Biochemist: A tryptophan sits on a helix in the site we are looking at, on pyrin domain-containing protein 1-like from the coelacanth Latimeria chalumnae.

The target sequence is: MDKPIKHILYNILSELTGSEPKTFKWMLQDLKVKDGYRNILKGELEEADKCDLTDLLISYYPGGYAAEVMKNVLDVINKKDLAAKLNEEVQRGVNTSSTAT

The starting minibinder, 92 residues long, is: SVLRVLERIGRKFKNEFGGEVEVPEVGGQYILLFRVYDEEDDEPIVRIMFIVLKNGKFLRAQIRLDKKLSKERKNRVRKLYKEAKNELKRLN

Predicted complex (target, then binder):
Amino acid sequence: MDKPIKHILYNILSELTGSEPKTFKWMLQDLKVKDGYRNILKGELEEADKCDLTDLLISYYPGGYAAEVMKNVLDVINKKDLAAKLNEEVQRGVNTSSTAT
Amino acid sequence: SVLRVLERIGRKFKNEFGGEVEVPEVGGQYILLFRVYDEEDDEPIVRIMFIVLKNGKFLRAQIRLDKKLSKERKNRVRKLYKEAKNELKRLN
Repeated sequence: MDKPIKHILYNILSELTGSEPKTFKWMLQDLKVKDGYRNILKGELEEADKCDLTDLLISYYPGGYAAEVMKNVLDVINKKDLAAKLNEEVQRGVNTSSTAT
Repeated sequence: SVLRVLERIGRKFKNEFGGEVEVPEVGGQYILLFRVYDEEDDEPIVRIMFIVLKNGKFLRAQIRLDKKLSKERKNRVRKLYKEAKNELKRLN
């Protein structure tokens, strides 16, 4: 069970402000994903809060792919600082134990 | 203005093929999104995206067409997509 990745994704989503969450959801419907995966459906996104959205990302893009999808969308909407932060947090989860400070 | 050009292009796609157009503004850029949906599910059969900076610099275009579309319909969409892409490249 990958509680750290779900927490990381939620925290990054929480940093989107203004119209950015709506645009993020729009991009999830359109931006190309790997063969074998689908874009999240419009009906599922329309009423999704940050918790719902995090769950949808992990459900549609298991095995660590959710973070890559999020990074790609953040890049496209020009939130490169958040994309870098996401990548950094994911690398920390892989490389370090829970004792890091 | 860049926004007016994108709005006109969006209307042209919607008038020709139906569907939905959005032109969000984020991160110093405009993104034109055009979709046509299959009536029986929420998955689009046409997806077109253009990204242009507010100063008119063309950054990116993407087209995705579902295999269930006829060859003729795909060609019509591709033609308008190419015309729009070329127009946006000429802005800057």

How do they meet?

Structural biologist: The binder lays four strands and their loops across the target's Trp26, the neighbouring Met27 and Asp30, and a second patch around Val76. All the structures and binding effects here are computational estimates, which only experiments could confirm. Each variant is compared with the baseline, the best design so far.

Biochemist: What does L59R do, on strand 4?

Structural biologist: It scores above the starting design and becomes the baseline. Leucine has no stable contact, whereas arginine hydrogen-bonds to the target backbone at Asp75 and Val76. Those bonds apparently outweigh any repulsion from the target's nearby Lys80.

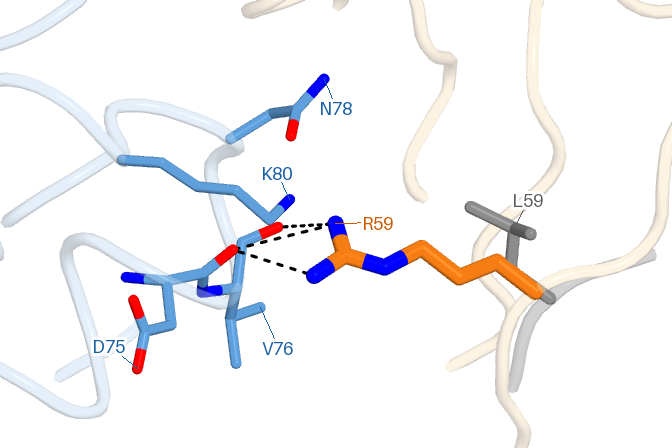
L59R beside target Asp75, Val76 and Lys80, with the old side chain gray, the new one orange and target residues blue. Each close-up shows one of several predicted models, with close polar atoms joined by dashes; the text goes by what most predictions agree on, which may be fewer bonds.

Biochemist: And E22L, L33M and I63L together?

Structural biologist: The modelled interface improves, and all three are carried forward. On strand 1, Leu22 keeps glutamate's contact with target Trp26 and adds Lys22, plausibly a better match for an aromatic ring and lysine's hydrocarbon stem. On strand 2, Met33 stays against target Trp26 and Met27 but leaves Asp30. Binder position 63 remains out of contact. No single substitution can take the credit.

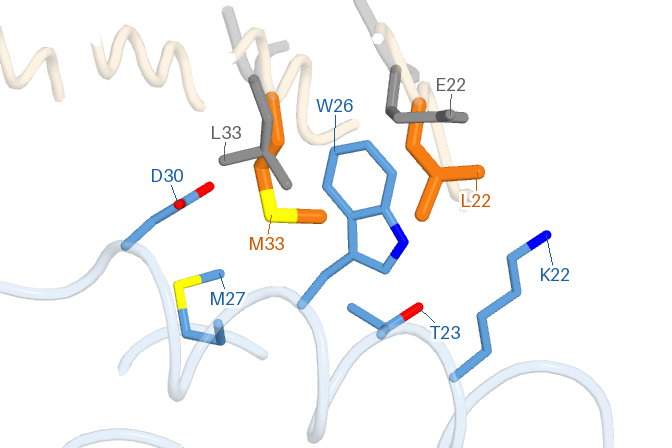
L33M and E22L with target Lys22, Trp26, Met27 and Asp30.

Biochemist: How about M33I with Q62I?

Structural biologist: That scores far below the baseline. Binder Ile33 keeps target Met27 but loses Trp26. On strand 4, Gln62 hydrogen-bonds to the target backbone at Asp30 and Lys32, while isoleucine, lacking a polar group, only grazes Leu31. Either loss could matter.

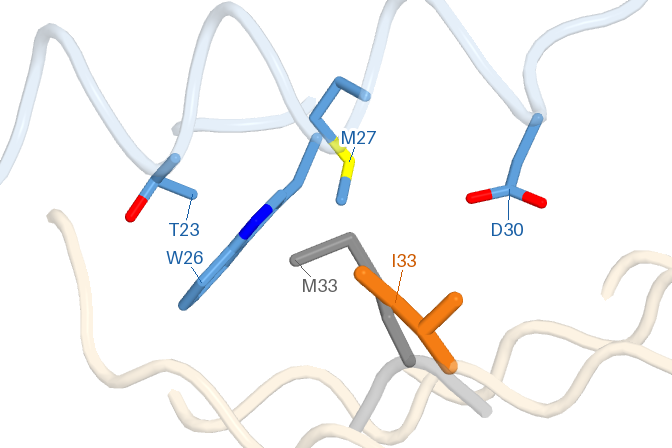
M33I with target Trp26, Met27 and Asp30.

Biochemist: What happens with I51T and R60F?

Structural biologist: The pair is predicted to be beneficial and joins the baseline. On strand 4, Arg60 hardly reaches target Leu31 and Val76, but phenylalanine settles against these hydrophobic side chains. Binder Met49 also gains contact with Leu31. Position 51, on strand 3, only skims target Val76 either way, so the ring is the likelier explanation, though this variant doesn't isolate it.

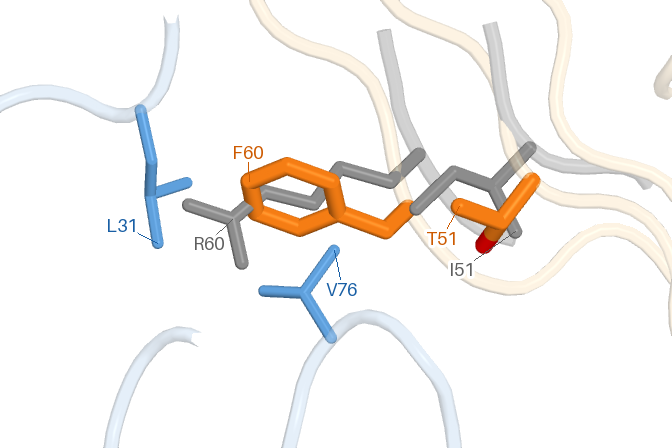
R60F and I51T with target Leu31 and Val76.

Biochemist: What about I48V and L53M, on strand 3?

Structural biologist: They are predicted to be neutral, so the baseline stands. Before and after, position 48 makes no lasting contact and position 53 merely brushes target Asn78.

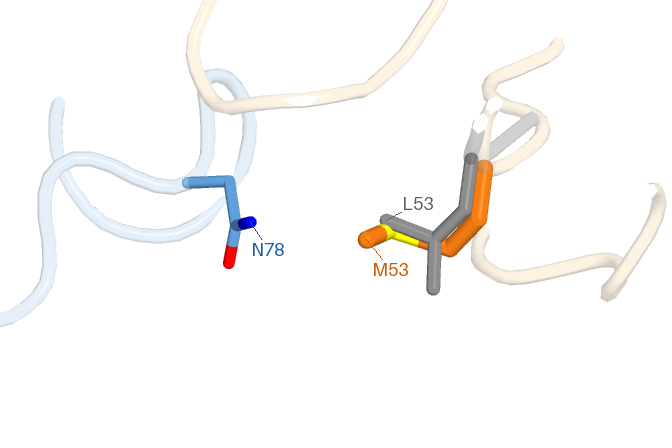
L53M beside target Asn78.

Biochemist: And D42W with R47A?

Structural biologist: This variant underperforms in silico. Arg47, on strand 3, forms a salt bridge with target Asp30 and a hydrogen bond to the target's Gln29 backbone, and alanine can supply neither. In the binder's loop, Trp42 also loses the contact aspartate makes with target Leu41, despite its greater size.

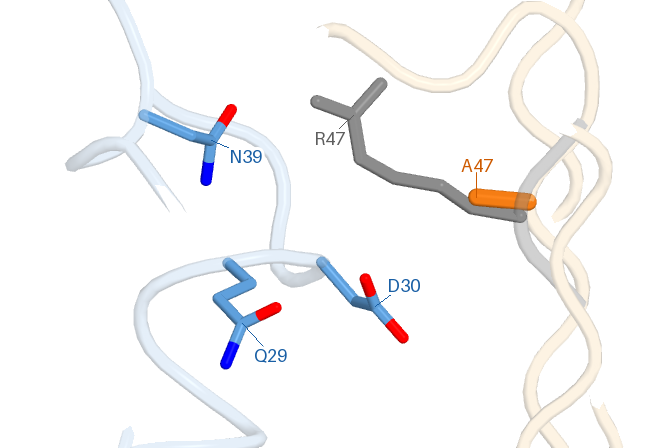
R47A with target Gln29, Asp30 and Asn39.

Biochemist: How do I31V, D42S and R59M fare?

Structural biologist: By the model, the variant is much less likely to bind. Methionine is long, but cannot reproduce arginine's hydrogen bonds to target Asp75 and Val76. The shorter Val31, on strand 2, loses target Ile77, and binder Ser42 scarcely meets target Leu41, so the cost may be shared.

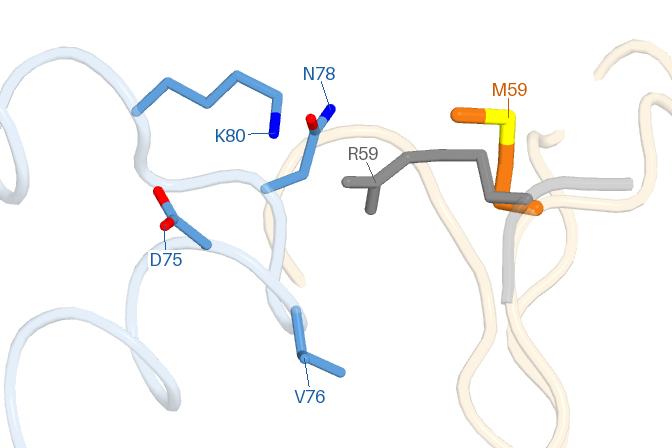
R59M with target Asp75, Val76 and Asn78.

Biochemist: What does D42E do alone?

Structural biologist: It scores level with the baseline and isn't kept. Glutamate retains the charge and rests against target Leu41 as aspartate does, so the extra length seems to add nothing.

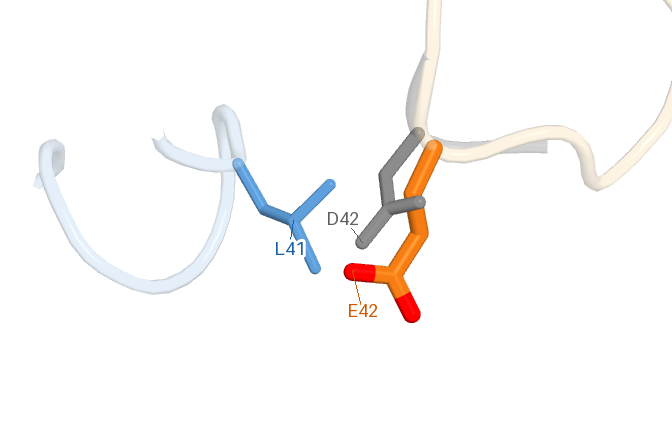
D42E beside target Leu41.

Biochemist: And L22W, G27S and D42L?

Structural biologist: The combination is predicted to be neutral, leaving the baseline unchanged. Binder Trp22 adds target Thr23 to Lys22 and Trp26. The loop's Ser27 keeps glycine's backbone hydrogen bond to target Asn78 and also leans on that residue, while binder Leu42 still meets target Leu41. Binder Pro24 and Val26 lose contacts, however, which may offset the gains.

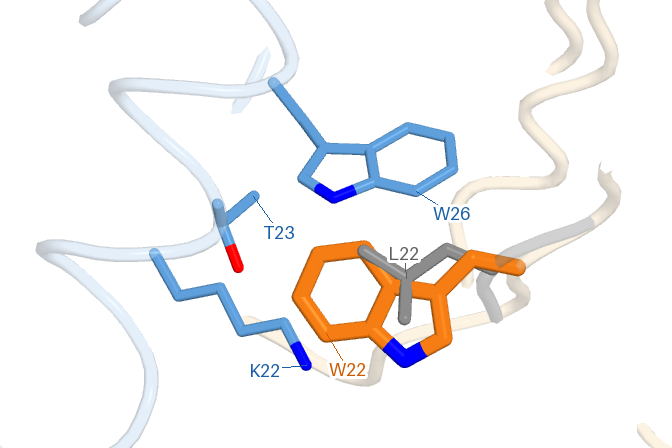
L22W with target Lys22, Thr23 and Trp26.

Biochemist: What about R64W, on strand 4?

Structural biologist: The modelled interface deteriorates. Arginine hydrogen-bonds to target Asn39 and to the backbone of Asp30 and Leu31. Tryptophan lies against target Leu31, Lys32 and Asn39 without making those bonds, which suggests that covering this spot is no substitute for satisfying its polar groups.

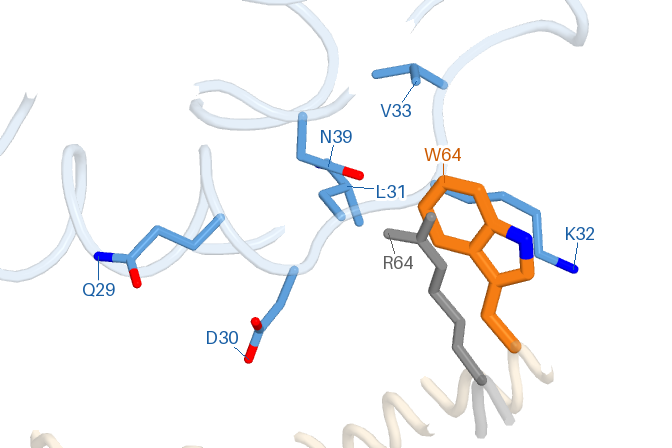
R64W with target Asp30, Leu31, Lys32 and Asn39.

Biochemist: How do Q29N, E43D and R59P compare?

Structural biologist: They score far below the baseline. Proline removes the bonds from binder Arg59 and generally suits strands poorly. On strand 2, the shorter Asn29 loses glutamine's hydrogen bond to the target's Val76 backbone, and binder Gly27 loses its bond to target Asn78. The loop's Asp43 gains a salt bridge with target Arg38, apparently too little to compensate.

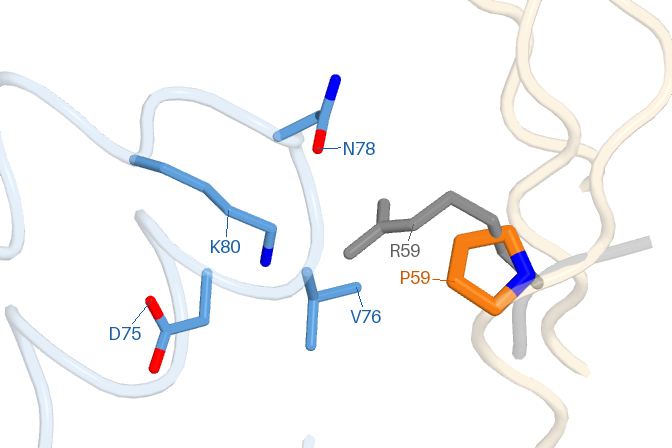
R59P with target Asp75, Val76 and Asn78.

Biochemist: And G27Q with E43D and R59L?

Structural biologist: That set is predicted to be strongly deleterious. Binder Gln27 keeps the backbone bond to target Asn78, adds a hydrogen bond to target Glu20 and touches Lys79, while binder Asp43 again pairs with target Arg38. But Leu59 gives up the bonds to target Asp75 and Val76. Since it reverses the beneficial L59R, it is the leading suspect.

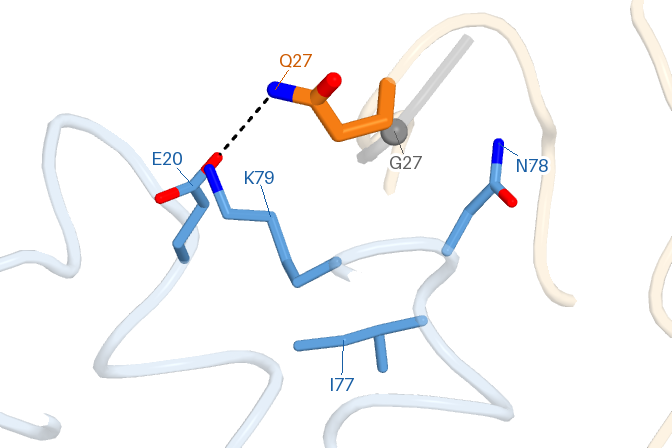
G27Q with target Glu20, Asn78 and Lys79.

Biochemist: What do Y37S and R47Q do?

Structural biologist: They underperform in silico. The loop's Tyr37 hydrogen-bonds to target Gln29 and lies against Lys42, while serine reaches neither. Binder Gln47 preserves the bond to the target's Gln29 backbone, but trades the salt bridge with Asp30 for a hydrogen bond. The salt bridge from binder Glu20 to target Lys42 also disappears.

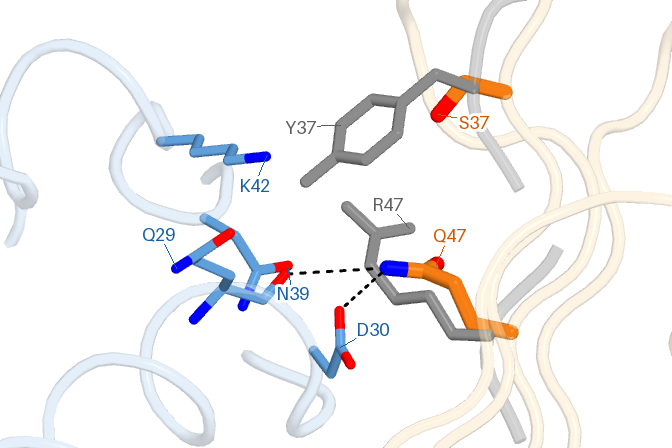
R47Q and Y37S with target Gln29, Asp30 and Lys42.

Biochemist: What about F60T by itself?

Structural biologist: The design is less likely to bind, by the model. Threonine loses the ring's contacts with target Leu31 and Val76, and binder Met49 exchanges target Leu31 for Val76. This isolates position 60 and supports the idea that the patch favors a large hydrophobic side chain.

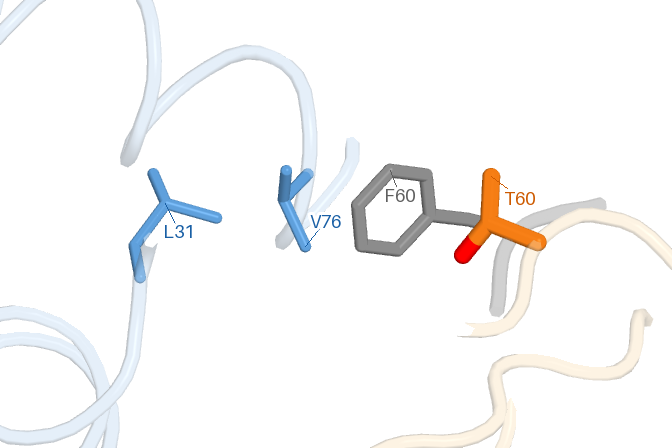
F60T with target Leu31 and Val76.

Biochemist: And V26T, F60R and K82N?

Structural biologist: The modelled interface deteriorates sharply. The loop's Val26 nestles among target Glu20, Thr23, Ile77 and Lys79, while threonine keeps only Ile77, though it adds a hydrogen bond to that residue's backbone. Binder Arg60 touches target Val76 but loses Leu31. Position 82, on helix 2, stays out of contact, so lost packing at the other two is a plausible cause.

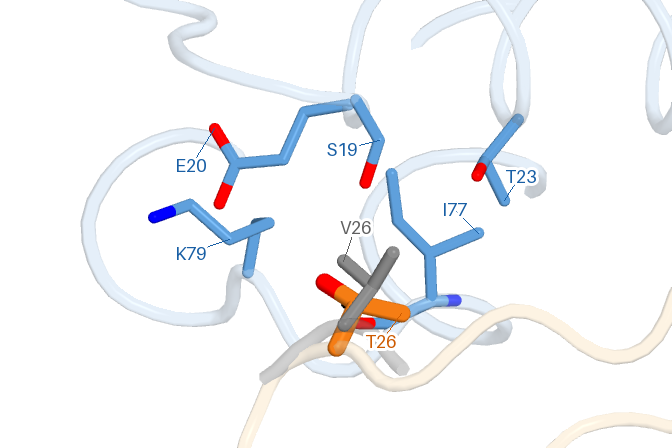
V26T with target Glu20, Thr23, Ile77 and Lys79.

Biochemist: How does R35F with R59Y fare?

Structural biologist: It scores far below the baseline. No reliable bound arrangement emerges, so the new contacts are unknown. In the baseline, Arg35 on strand 2 forms a salt bridge with target Asp30 and hydrogen-bonds to target Gln29 and the Trp26 backbone. Phenylalanine can make none of those bonds, and binder Arg59 is removed at the same time.

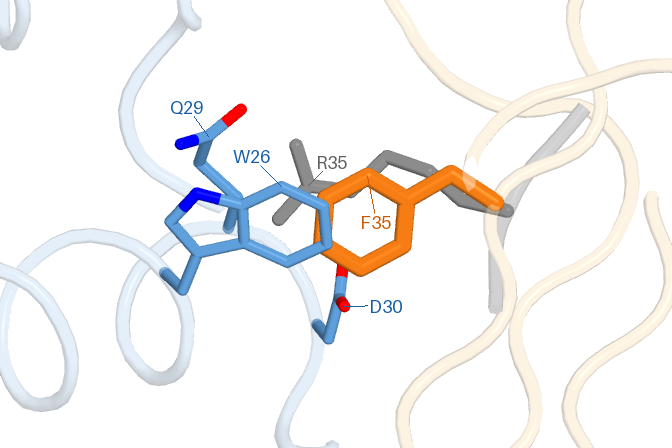
R35F laid onto the baseline's pose, with target Trp26, Gln29 and Asp30.

Biochemist: What about Q29R and Q62S?

Structural biologist: They underperform by a wide margin in silico. Binder Arg29 still touches target Asn78 but loses the bond to Val76's backbone. Binder Ser62, presumably too short, loses the bonds to target Asp30 and Lys32, and the salt bridge from binder Arg47 goes too. Both replacements can donate hydrogen bonds, so reach and geometry probably matter here.

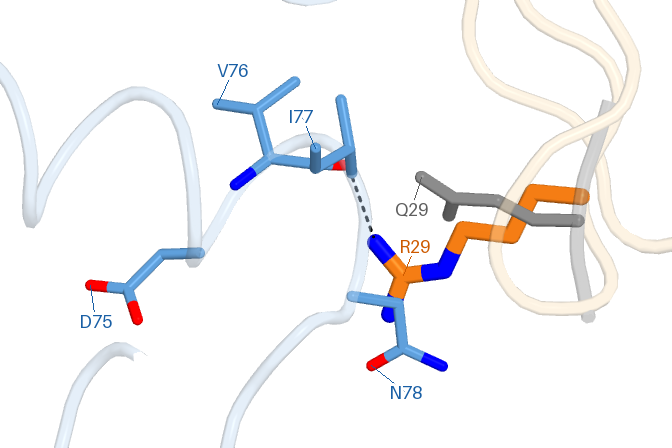
Q29R with target Val76 and Asn78.

Biochemist: Which design is best overall?

Structural biologist: The one carrying E22L, L33M, I51T, L59R, R60F and I63L. It scores far above the start, with a confidently predicted interface.

Its sequence is: SVLRVLERIGRKFKNEFGGEVLVPEVGGQYILMFRVYDEEDDEPIVRIMFTVLKNGKFRFAQLRLDKKLSKERKNRVRKLYKEAKNELKRLN

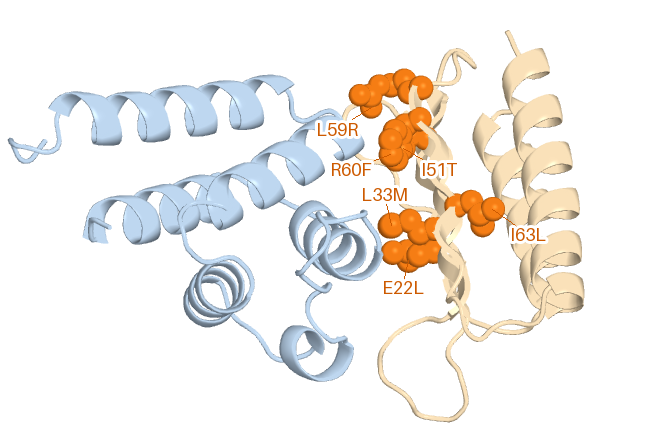
The whole final complex, with the target pale blue, the binder pale orange and side chains that differ from the start as orange spheres.

Biochemist: So what does this target want from a binder?

Structural biologist: The predictions favor long polar side chains that reach the target's backbone, alongside hydrophobic contacts. Single substitutions give the clearest support to binder Arg59, bonding to target Asp75 and Val76; binder Arg64, bonding to target Asp30, Leu31 and Asn39; and binder Phe60, covering target Leu31 and Val76.

With less certainty, the combined substitutions favor keeping the binder's Gln29 and Gln62 for backbone bonds, Arg35 and Arg47 around target Asp30, and Tyr37 beside target Gln29. They also point to nonpolar binder residues, Leu22 and Met33 against target Trp26, and Val26 and Ile31 against target Ile77.

Binder position 42 tolerates glutamate, and conservative changes at 48 and 53 make little predicted difference. What the predictions discourage is shrinking Phe60, shortening the hydrogen-bonding side chains or replacing them with hydrophobic ones, even when new contacts appear elsewhere.